# Refining a minibinder against a Leptospira histidine kinase

The target was a histidine kinase from Leptospira, possibly a single domain of it, and the binder was a 71-residue miniprotein.

Target sequence: MYVKQILAKKDRKLLSVEPDTSVMDAVKFMTKYDIGSVMILGEGKLKGIFTERDVLHLSAELGLDFFKKSVSEVMSTTLTTMSPEDDVDELLSIMLKKRIRHMPILEDGLLIGIISIGDAVKAKIEKTEEENKNLKQYMYNENGFI

Starting binder: GWEMEVFPNRVEFRDDAGLIVLFAAPPENVTVTRDGDAIIVTVRDPDDPDNDQTVIIYYDDDGEAVVEDAN

Here is the predicted structure of the unmutated complex.
Amino acid sequence: MYVKQILAKKDRKLLSVEPDTSVMDAVKFMTKYDIGSVMILGEGKLKGIFTERDVLHLSAELGLDFFKKSVSEVMSTTLTTMSPEDDVDELLSIMLKKRIRHMPILEDGLLIGIISIGDAVKAKIEKTEEENKNLKQYMYNENGFI
Amino acid sequence: GWEMEVFPNRVEFRDDAGLIVLFAAPPENVTVTRDGDAIIVTVRDPDDPDNDQTVIIYYDDDGEAVVEDAN
Repeated sequence: MYVKQILAKKDRKLLSVEPDTSVMDAVKFMTKYDIGSVMILGEGKLKGIFTERDVLHLSAELGLDFFKKSVSEVMSTTLTTMSPEDDVDELLSIMLKKRIRHMPILEDGLLIGIISIGDAVKAKIEKTEEENKNLKQYMYNENGFI
Repeated sequence: GWEMEVFPNRVEFRDDAGLIVLFAAPPENVTVTRDGDAIIVTVRDPDDPDNDQTVIIYYDDDGEAVVEDAN
């Protein structure tokens, strides 16, 4: 199963904020659109991702001053990204190994989607369930003949 | 106003405040219709005709761009 098959089942509209957006305004944006992560795009390029988890951990660490900072001041500058042609098992493996909960997907250097760890797990479960159905059908055909 | 910028694999909608929304699709799969002050965007799925997505973009009373699924 390829990453592009997960993306095909997701919302194809992608919402973003500018790097100079305040954390408070980014949180309001995420609440308005009911999204757990928002992309930070500047000058047409992916600069980072800001998440509910960032709000939880960084507000506890930095206190109320956190909400006055820009998202670019508090976002991770280390970006791990993947391709639509990558395999879902590799996606899940990298996300678990690097503790990444939201994976940006790039094609030709351009952002085309974001996959959450929940999306990757759901895809893995569906793949495993499909493989089980195929194995049961194969076993039935073997047992029913010869 | 707003502007549309096209790339081989995505379409971006922008105004003076910056990027409103991007669609992860080739431009040939994106249809844009204006309905008054609203923008209606349909993103086709060429592999599944039942998986087309329609989005409406409009401005609220505060002048902020709003992006909603319209089916």

The site centred on the target stretch from Asp11 to Glu18, flanked by Phe29 to Tyr33, Leu41 to Lys45 and Leu110 to Gly113. The binder's third strand paired with that stretch through backbone hydrogen bonds.

All structures and binding effects described here were computed, not measured. Each round modified the best design so far, called the parent.

## Round 1: V21W

Binder Val21 rested against the target's Lys13 and Leu15. With tryptophan there, the design scored below the parent and was dropped. No reliable pose emerged, perhaps because the large ring crowded the paired strands.

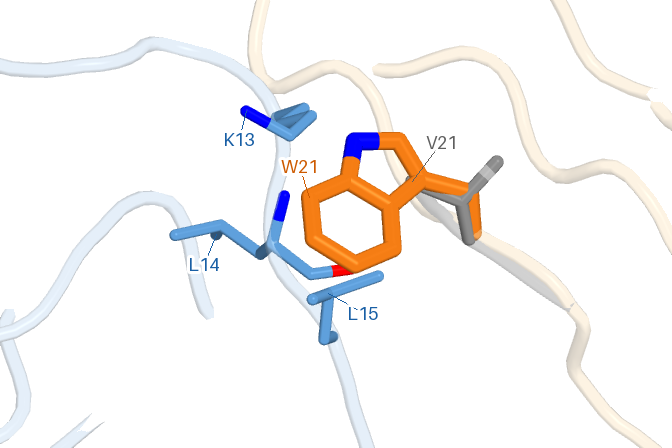
V21W laid onto the parent's pose near target Lys13, Leu14 and Leu15, with the old side chain gray, the new one orange and target residues blue. Each close-up shows one of several predicted models, with close polar atoms joined by dashes; the text counts only contacts that most of the models share.

## Round 2: F23E

The ring of binder Phe23 lay against target Lys13. The predicted effect of glutamate was negative, and the parent stayed. The complex could not be modelled with confidence. A possible salt bridge was probably a poor substitute for covering the lysine's hydrocarbon chain.

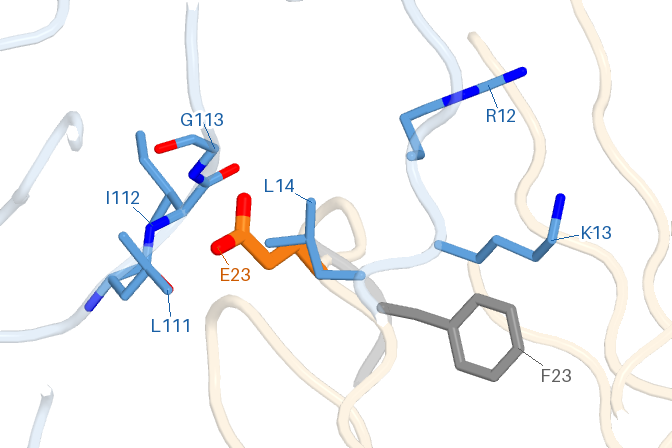
F23E overlaid on the parent's pose, near target Arg12, Lys13, Leu14 and Ile112.

## Round 3: R10E

Binder Arg10 hydrogen-bonded to the backbone of target Gly44 and touched Leu110. Reversing its charge was predicted to be harmful and was not kept. The pose became uncertain, plausibly because glutamate is shorter and cannot donate that hydrogen bond.

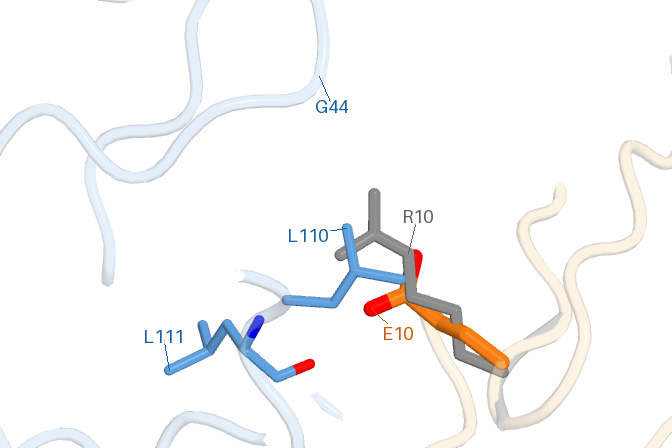
R10E overlaid on the parent's pose, beside target Gly44, Leu110 and Leu111.

## Round 4: V21T+R44E+D45Y

Binder Val21 contacted target Lys13 and Leu15, while the binder's loop residues Arg44 and Asp45 only grazed target Arg12. The variant ranked lower and was discarded. It had no dependable pose. Threonine may have made a nonpolar contact too polar, but the loop changes could equally have been responsible.

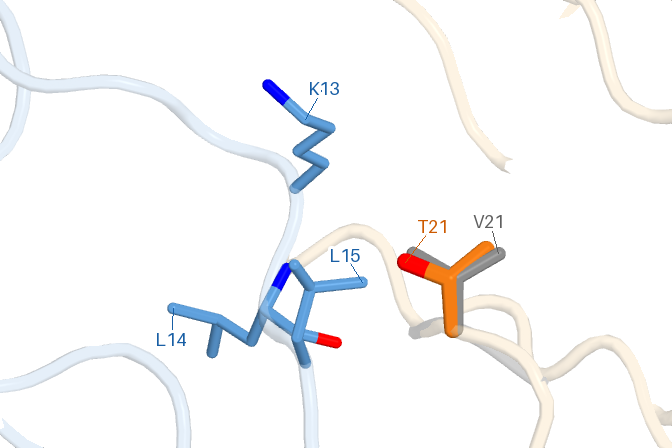
V21T overlaid on the parent's pose, with target Lys13, Leu14 and Leu15.

## Round 5: L22I

Binder Leu22 paired its backbone with target Leu14 and leaned on the same residue. Isoleucine outperformed it in silico by a wide margin, making this the new parent.

Ile22 kept those contacts and also reached target Leu41. Elsewhere, binder Phe7 met target Gly44, Pro8 met target Leu110, and Arg14 formed a salt bridge with target Glu18, although binder Leu19 and Val67 each gave up a contact. Isoleucine branches next to the backbone and favors strands, so it may have steadied the pairing while extending the hydrophobic packing.

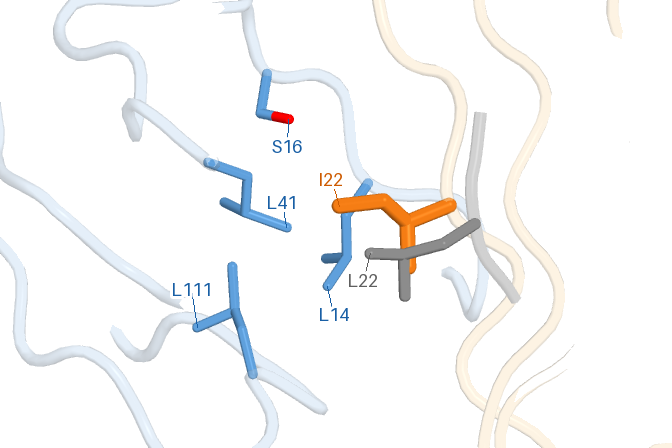
L22I among target Leu14, Ser16, Leu41 and Leu111.

## Round 6: F7L+A17W+E64P

Binder Phe7 sat on target Gly44 and Leu110. Ala17 skimmed target Thr21 and Phe29, and Glu64 skimmed target Lys32. The combination scored far below the parent and was rejected.

In the binder, Leu7 made no lasting contact, Pro8 left target Leu110, Trp17 remained peripheral, and Pro64 touched target Phe29. Either losing the aromatic ring or putting proline in a strand could explain the drop.

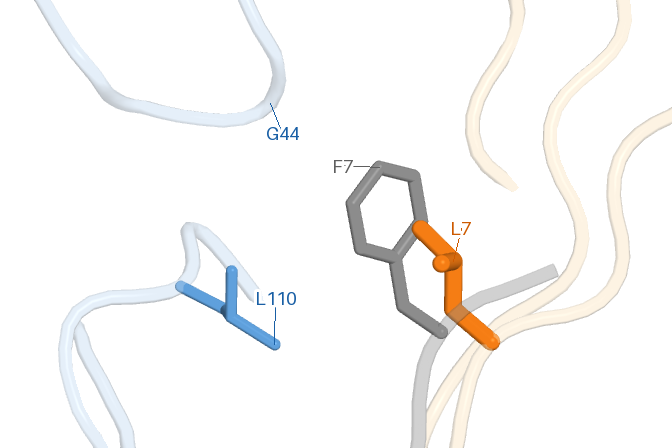
F7L beside target Gly44 and Leu110.

## Round 7: I20L

Binder Ile20 paired with the backbone of target Ser16 and contacted Ser16, Val17, Glu18 and Leu41. Leucine ranked much lower, so the parent was retained.

The pairing survived, but Leu20 lost target Val17 and Leu41, and binder Phe7 and Pro8 came off target Leu110. In this parent, the different branching apparently fitted less well.

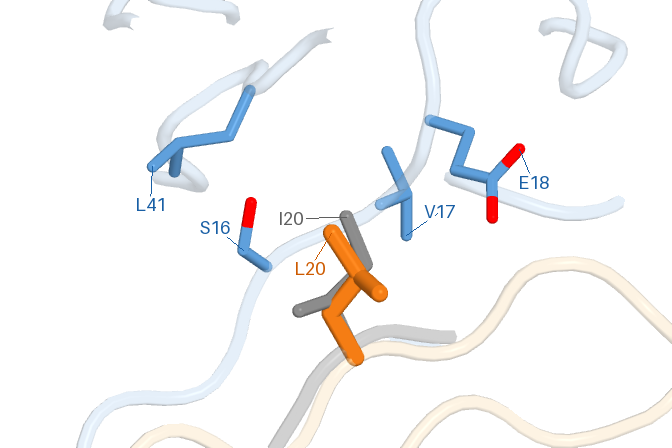
I20L with target Ser16, Val17, Glu18 and Leu41.

## Round 8: Q53E

Binder Gln53 hydrogen-bonded to target Asp11 and the backbone of Arg12. Glutamate underperformed in silico and was set aside. It kept the bond to Arg12, but replaced the one to Asp11 with a close approach of negative charges, which was probably repulsive.

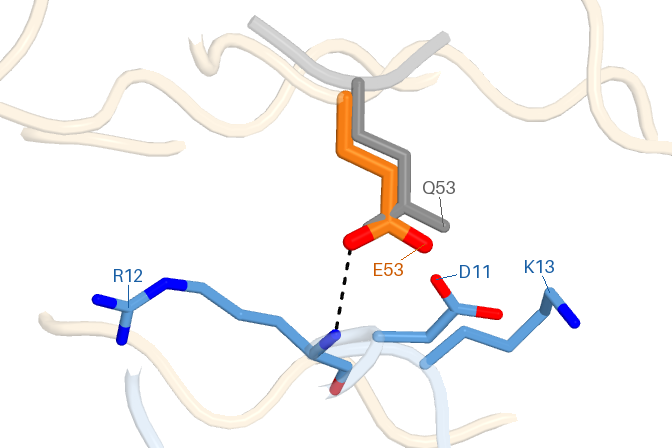
Q53E near target Asp11, Arg12 and Lys13.

## Round 9: A24D

Binder Ala24 paired with the backbone of target Arg12 and touched Ile112. The predicted effect of aspartate was strongly negative, and the parent stood. No trustworthy pose was found. A carboxylate beside this hydrophobic patch would probably have shed water without finding a good partner.

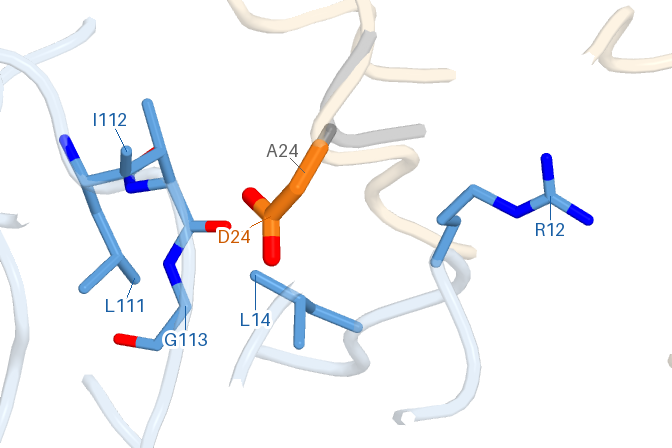
A24D overlaid on the parent's pose, near target Arg12, Leu14, Leu111 and Ile112.

## Round 10: V67L

Binder Val67 touched target Lys13 and Tyr33, and its backbone hydrogen-bonded to Tyr33. Leucine scored below valine and was not adopted.

Leu67 contacted target Leu15 and Tyr33 but lost Lys13 and the hydrogen bond. Binder Glu64 gained a salt bridge to target Lys32, while binder Asp69 lost its own to Lys13. The longer side chain may have displaced this strand.

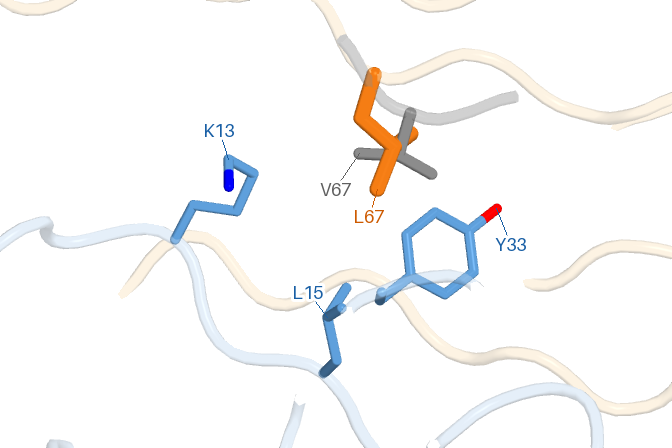
V67L among target Lys13, Leu15 and Tyr33.

## Round 11: N9Y+R14L+V43E

Binder Asn9 touched target Ile112, Arg14 formed a salt bridge with target Glu18, and Val43 lay against target Arg12. Together the changes were predicted to be harmful, and none was kept.

Binder Glu43 gained a salt bridge to Arg12, but Leu14 could only touch Glu18, and binder positions 7 to 9 lost their steady contacts. Those losses presumably outweighed the new ion pair.

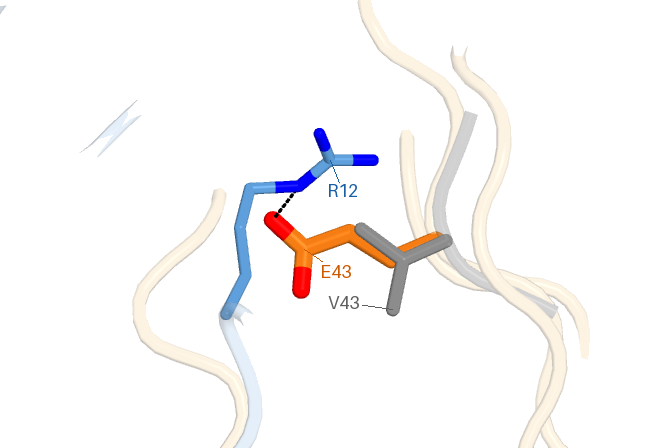
V43E next to target Arg12.

## Round 12: E12I+I20L+A24L

Binder Glu12 lay at the fringe of target Leu41 and Gly44. Ile20 contacted target Ser16 through Glu18 and Leu41, and Ala24 touched target Ile112. This variant ranked higher and became the parent.

Binder Leu24 added packing against target Arg12 and Leu14, while Ile12 stayed marginal. Leu20 retained the contacts it had lost in round 7, suggesting that its fit depended on context. Fuller hydrophobic packing at position 24 was a plausible source of the gain, but no variant isolated it.

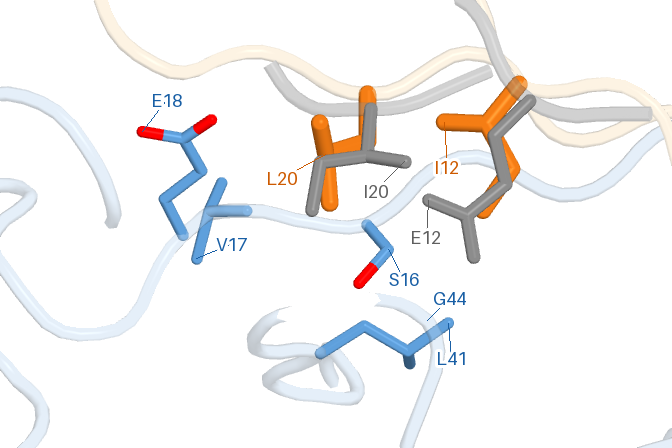
I20L and E12I with target Ser16, Val17, Glu18, Leu41 and Gly44.

## Round 13: R10Y

Binder Arg10 still bonded to the backbone of target Gly44 and touched Leu110. Tyrosine was predicted to be helpful and was carried forward.

Tyr10 lay across target Leu41, Gly44 and Leu111 and hydrogen-bonded to the Leu111 backbone. Binder Leu24 also reached Leu111, although Leu20 lost target Leu41 and Ile22 lost its packing on target Leu14. Tyrosine likely suited the patch by combining a broad nonpolar face with hydrogen bonding.

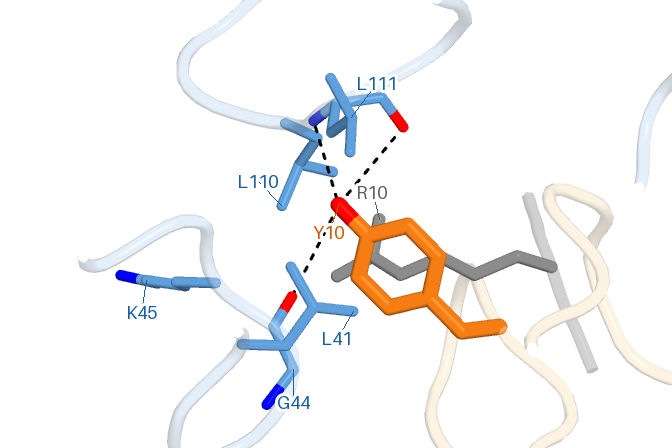
R10Y among target Leu41, Gly44, Lys45, Leu110 and Leu111.

## Round 14: G18K

Binder Gly18 only brushed target Ser16, Val17 and Glu18. Lysine there underperformed badly in silico and was discarded. Despite the nearby acid, no convincing pose formed. Glycine may have allowed a backbone shape or close approach that a side chain obstructed.

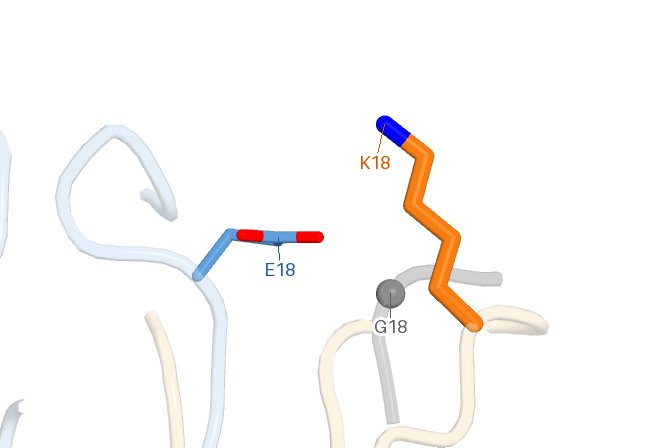
G18K overlaid on the parent's pose, near target Glu18.

## Round 15: I12R

Binder Ile12 had only glancing contact with target Leu41. Arginine ranked about level with it, leaving the parent in place. Arg12 of the binder formed a salt bridge with target Glu18, but binder Tyr10 lost its hold on target Leu111. The gains and losses may have cancelled.

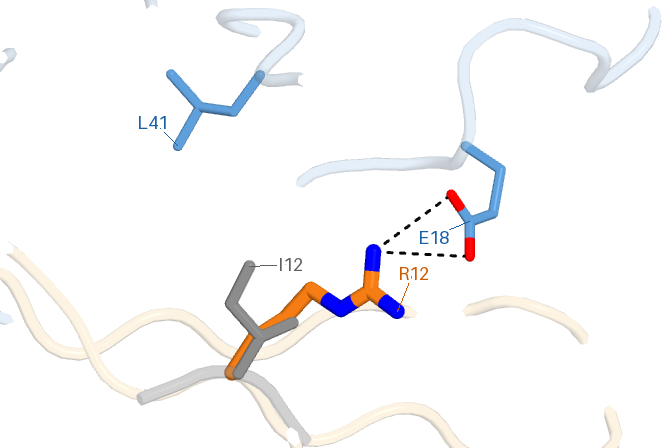
I12R near target Glu18 and Leu41.

## Round 16: I22E

Binder Ile22 paired with target Leu14 and rested on Leu41. Glutamate scored far below it and was rejected. The backbone pairing held, but the Leu41 contact vanished, and binder Tyr10 pulled away from target Leu41 and Leu111. The charge probably disrupted this hydrophobic cluster.

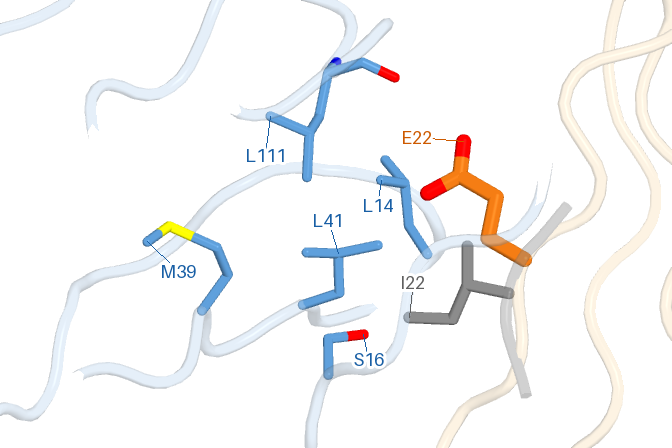
I22E among target Leu14, Ser16, Met39, Leu41 and Leu111.

## Round 17: D69Q

Binder Asp69 formed a salt bridge with target Lys13, close to the like charge of target Asp11. The predicted effect of glutamine was large and negative, so aspartate stayed.

Gln69 scarcely reached either residue, and binder Asn51 and Gln53 lost hydrogen bonds to target Arg12 and Asp11, respectively. The salt bridge seemed to matter more than relief from repulsion.

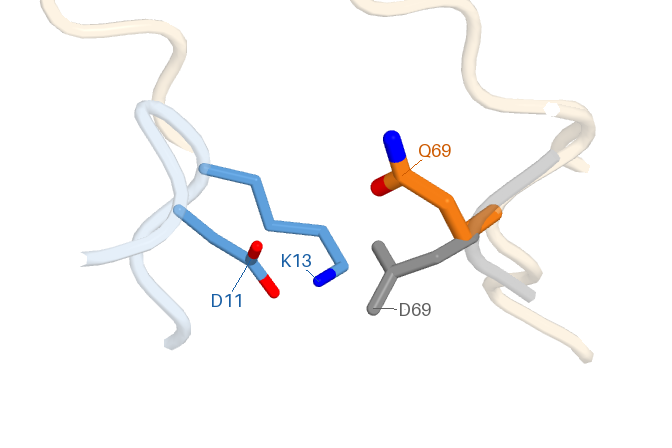
D69Q beside target Asp11 and Lys13.

## Round 18: F7W+L20V+L24I

Binder Phe7 touched target Glu43 and Gly44, Leu20 covered target Ser16 through Glu18, and Leu24 contacted target Arg12, Leu14 and Leu111. The set was predicted to be roughly harmless but no improvement, and the parent remained.

Binder Trp7 and Val20 preserved their predecessors' contacts, while Ile24 touched target Leu14 and Ile112. Keeping each side chain's chemical character probably explained the tolerance.

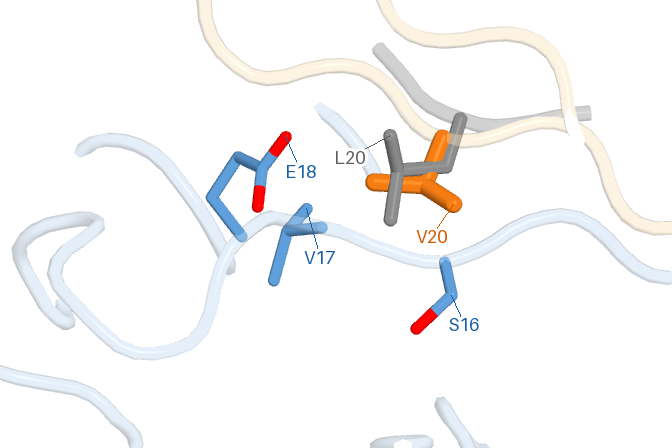
L20V with target Ser16, Val17 and Glu18.

## Round 19: G18F+I22F+N51V

Binder Gly18 lay near target Ser16 through Glu18, Ile22 rested on target Leu41, and Asn51 hydrogen-bonded to target Ala8 and Arg12. The variant ranked much lower and was dropped. Its pose was unreliable. Crowding by either ring, or loss of the asparagine's polar side chain, could have contributed.

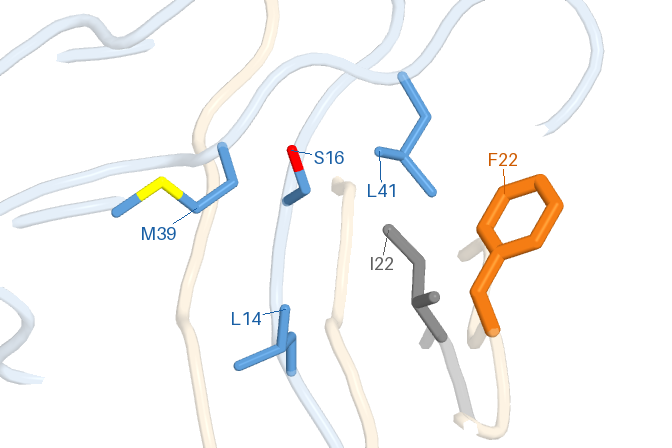
I22F overlaid on the parent's pose, among target Leu14, Ser16, Met39 and Leu41.

## The resulting design

The best design came from round 13 and carried R10Y+E12I+I20L+L22I+A24L. It ranked far higher than the start, with a confidently predicted interface.

Final binder: GWEMEVFPNYVIFRDDAGLLVIFLAPPENVTVTRDGDAIIVTVRDPDDPDNDQTVIIYYDDDGEAVVEDAN

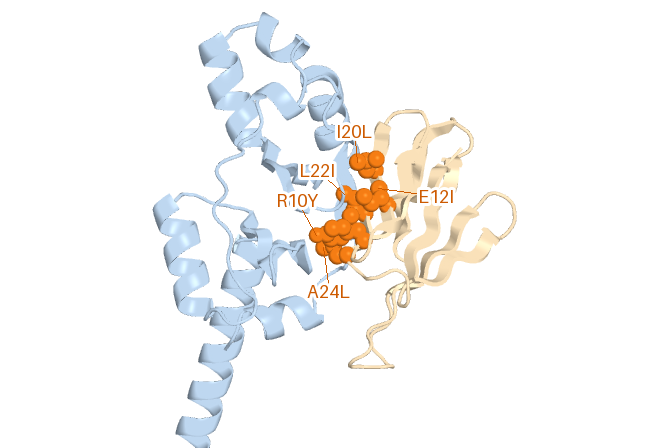
The whole final complex, with the target pale blue, the binder pale orange and side chains that differ from the start as orange spheres.

## What this target wants

The predictions favored a binder strand pairing with target Ser16, Leu14 and Arg12 through positions 20, 22 and 24, each with an aliphatic side chain. Isoleucine at 22 gave the only large gain, while the preference at 20 depended on context. Tyrosine at binder position 10 suited the patch around target Leu41 and Leu111, and an aromatic residue at 7 appeared to suit Gly44.

Around target Lys13 and Leu15, the models favored binder Val21, Phe23 and Val67, with Asp69 supplying a salt bridge and neutral Gln53 facing target Asp11.

They disfavored acids at binder positions 10, 22, 23, 24 and 53, extra bulk at 21 and 67, and large side chains in place of Gly18. New salt bridges brought no predicted gain when existing packing was lost alongside them.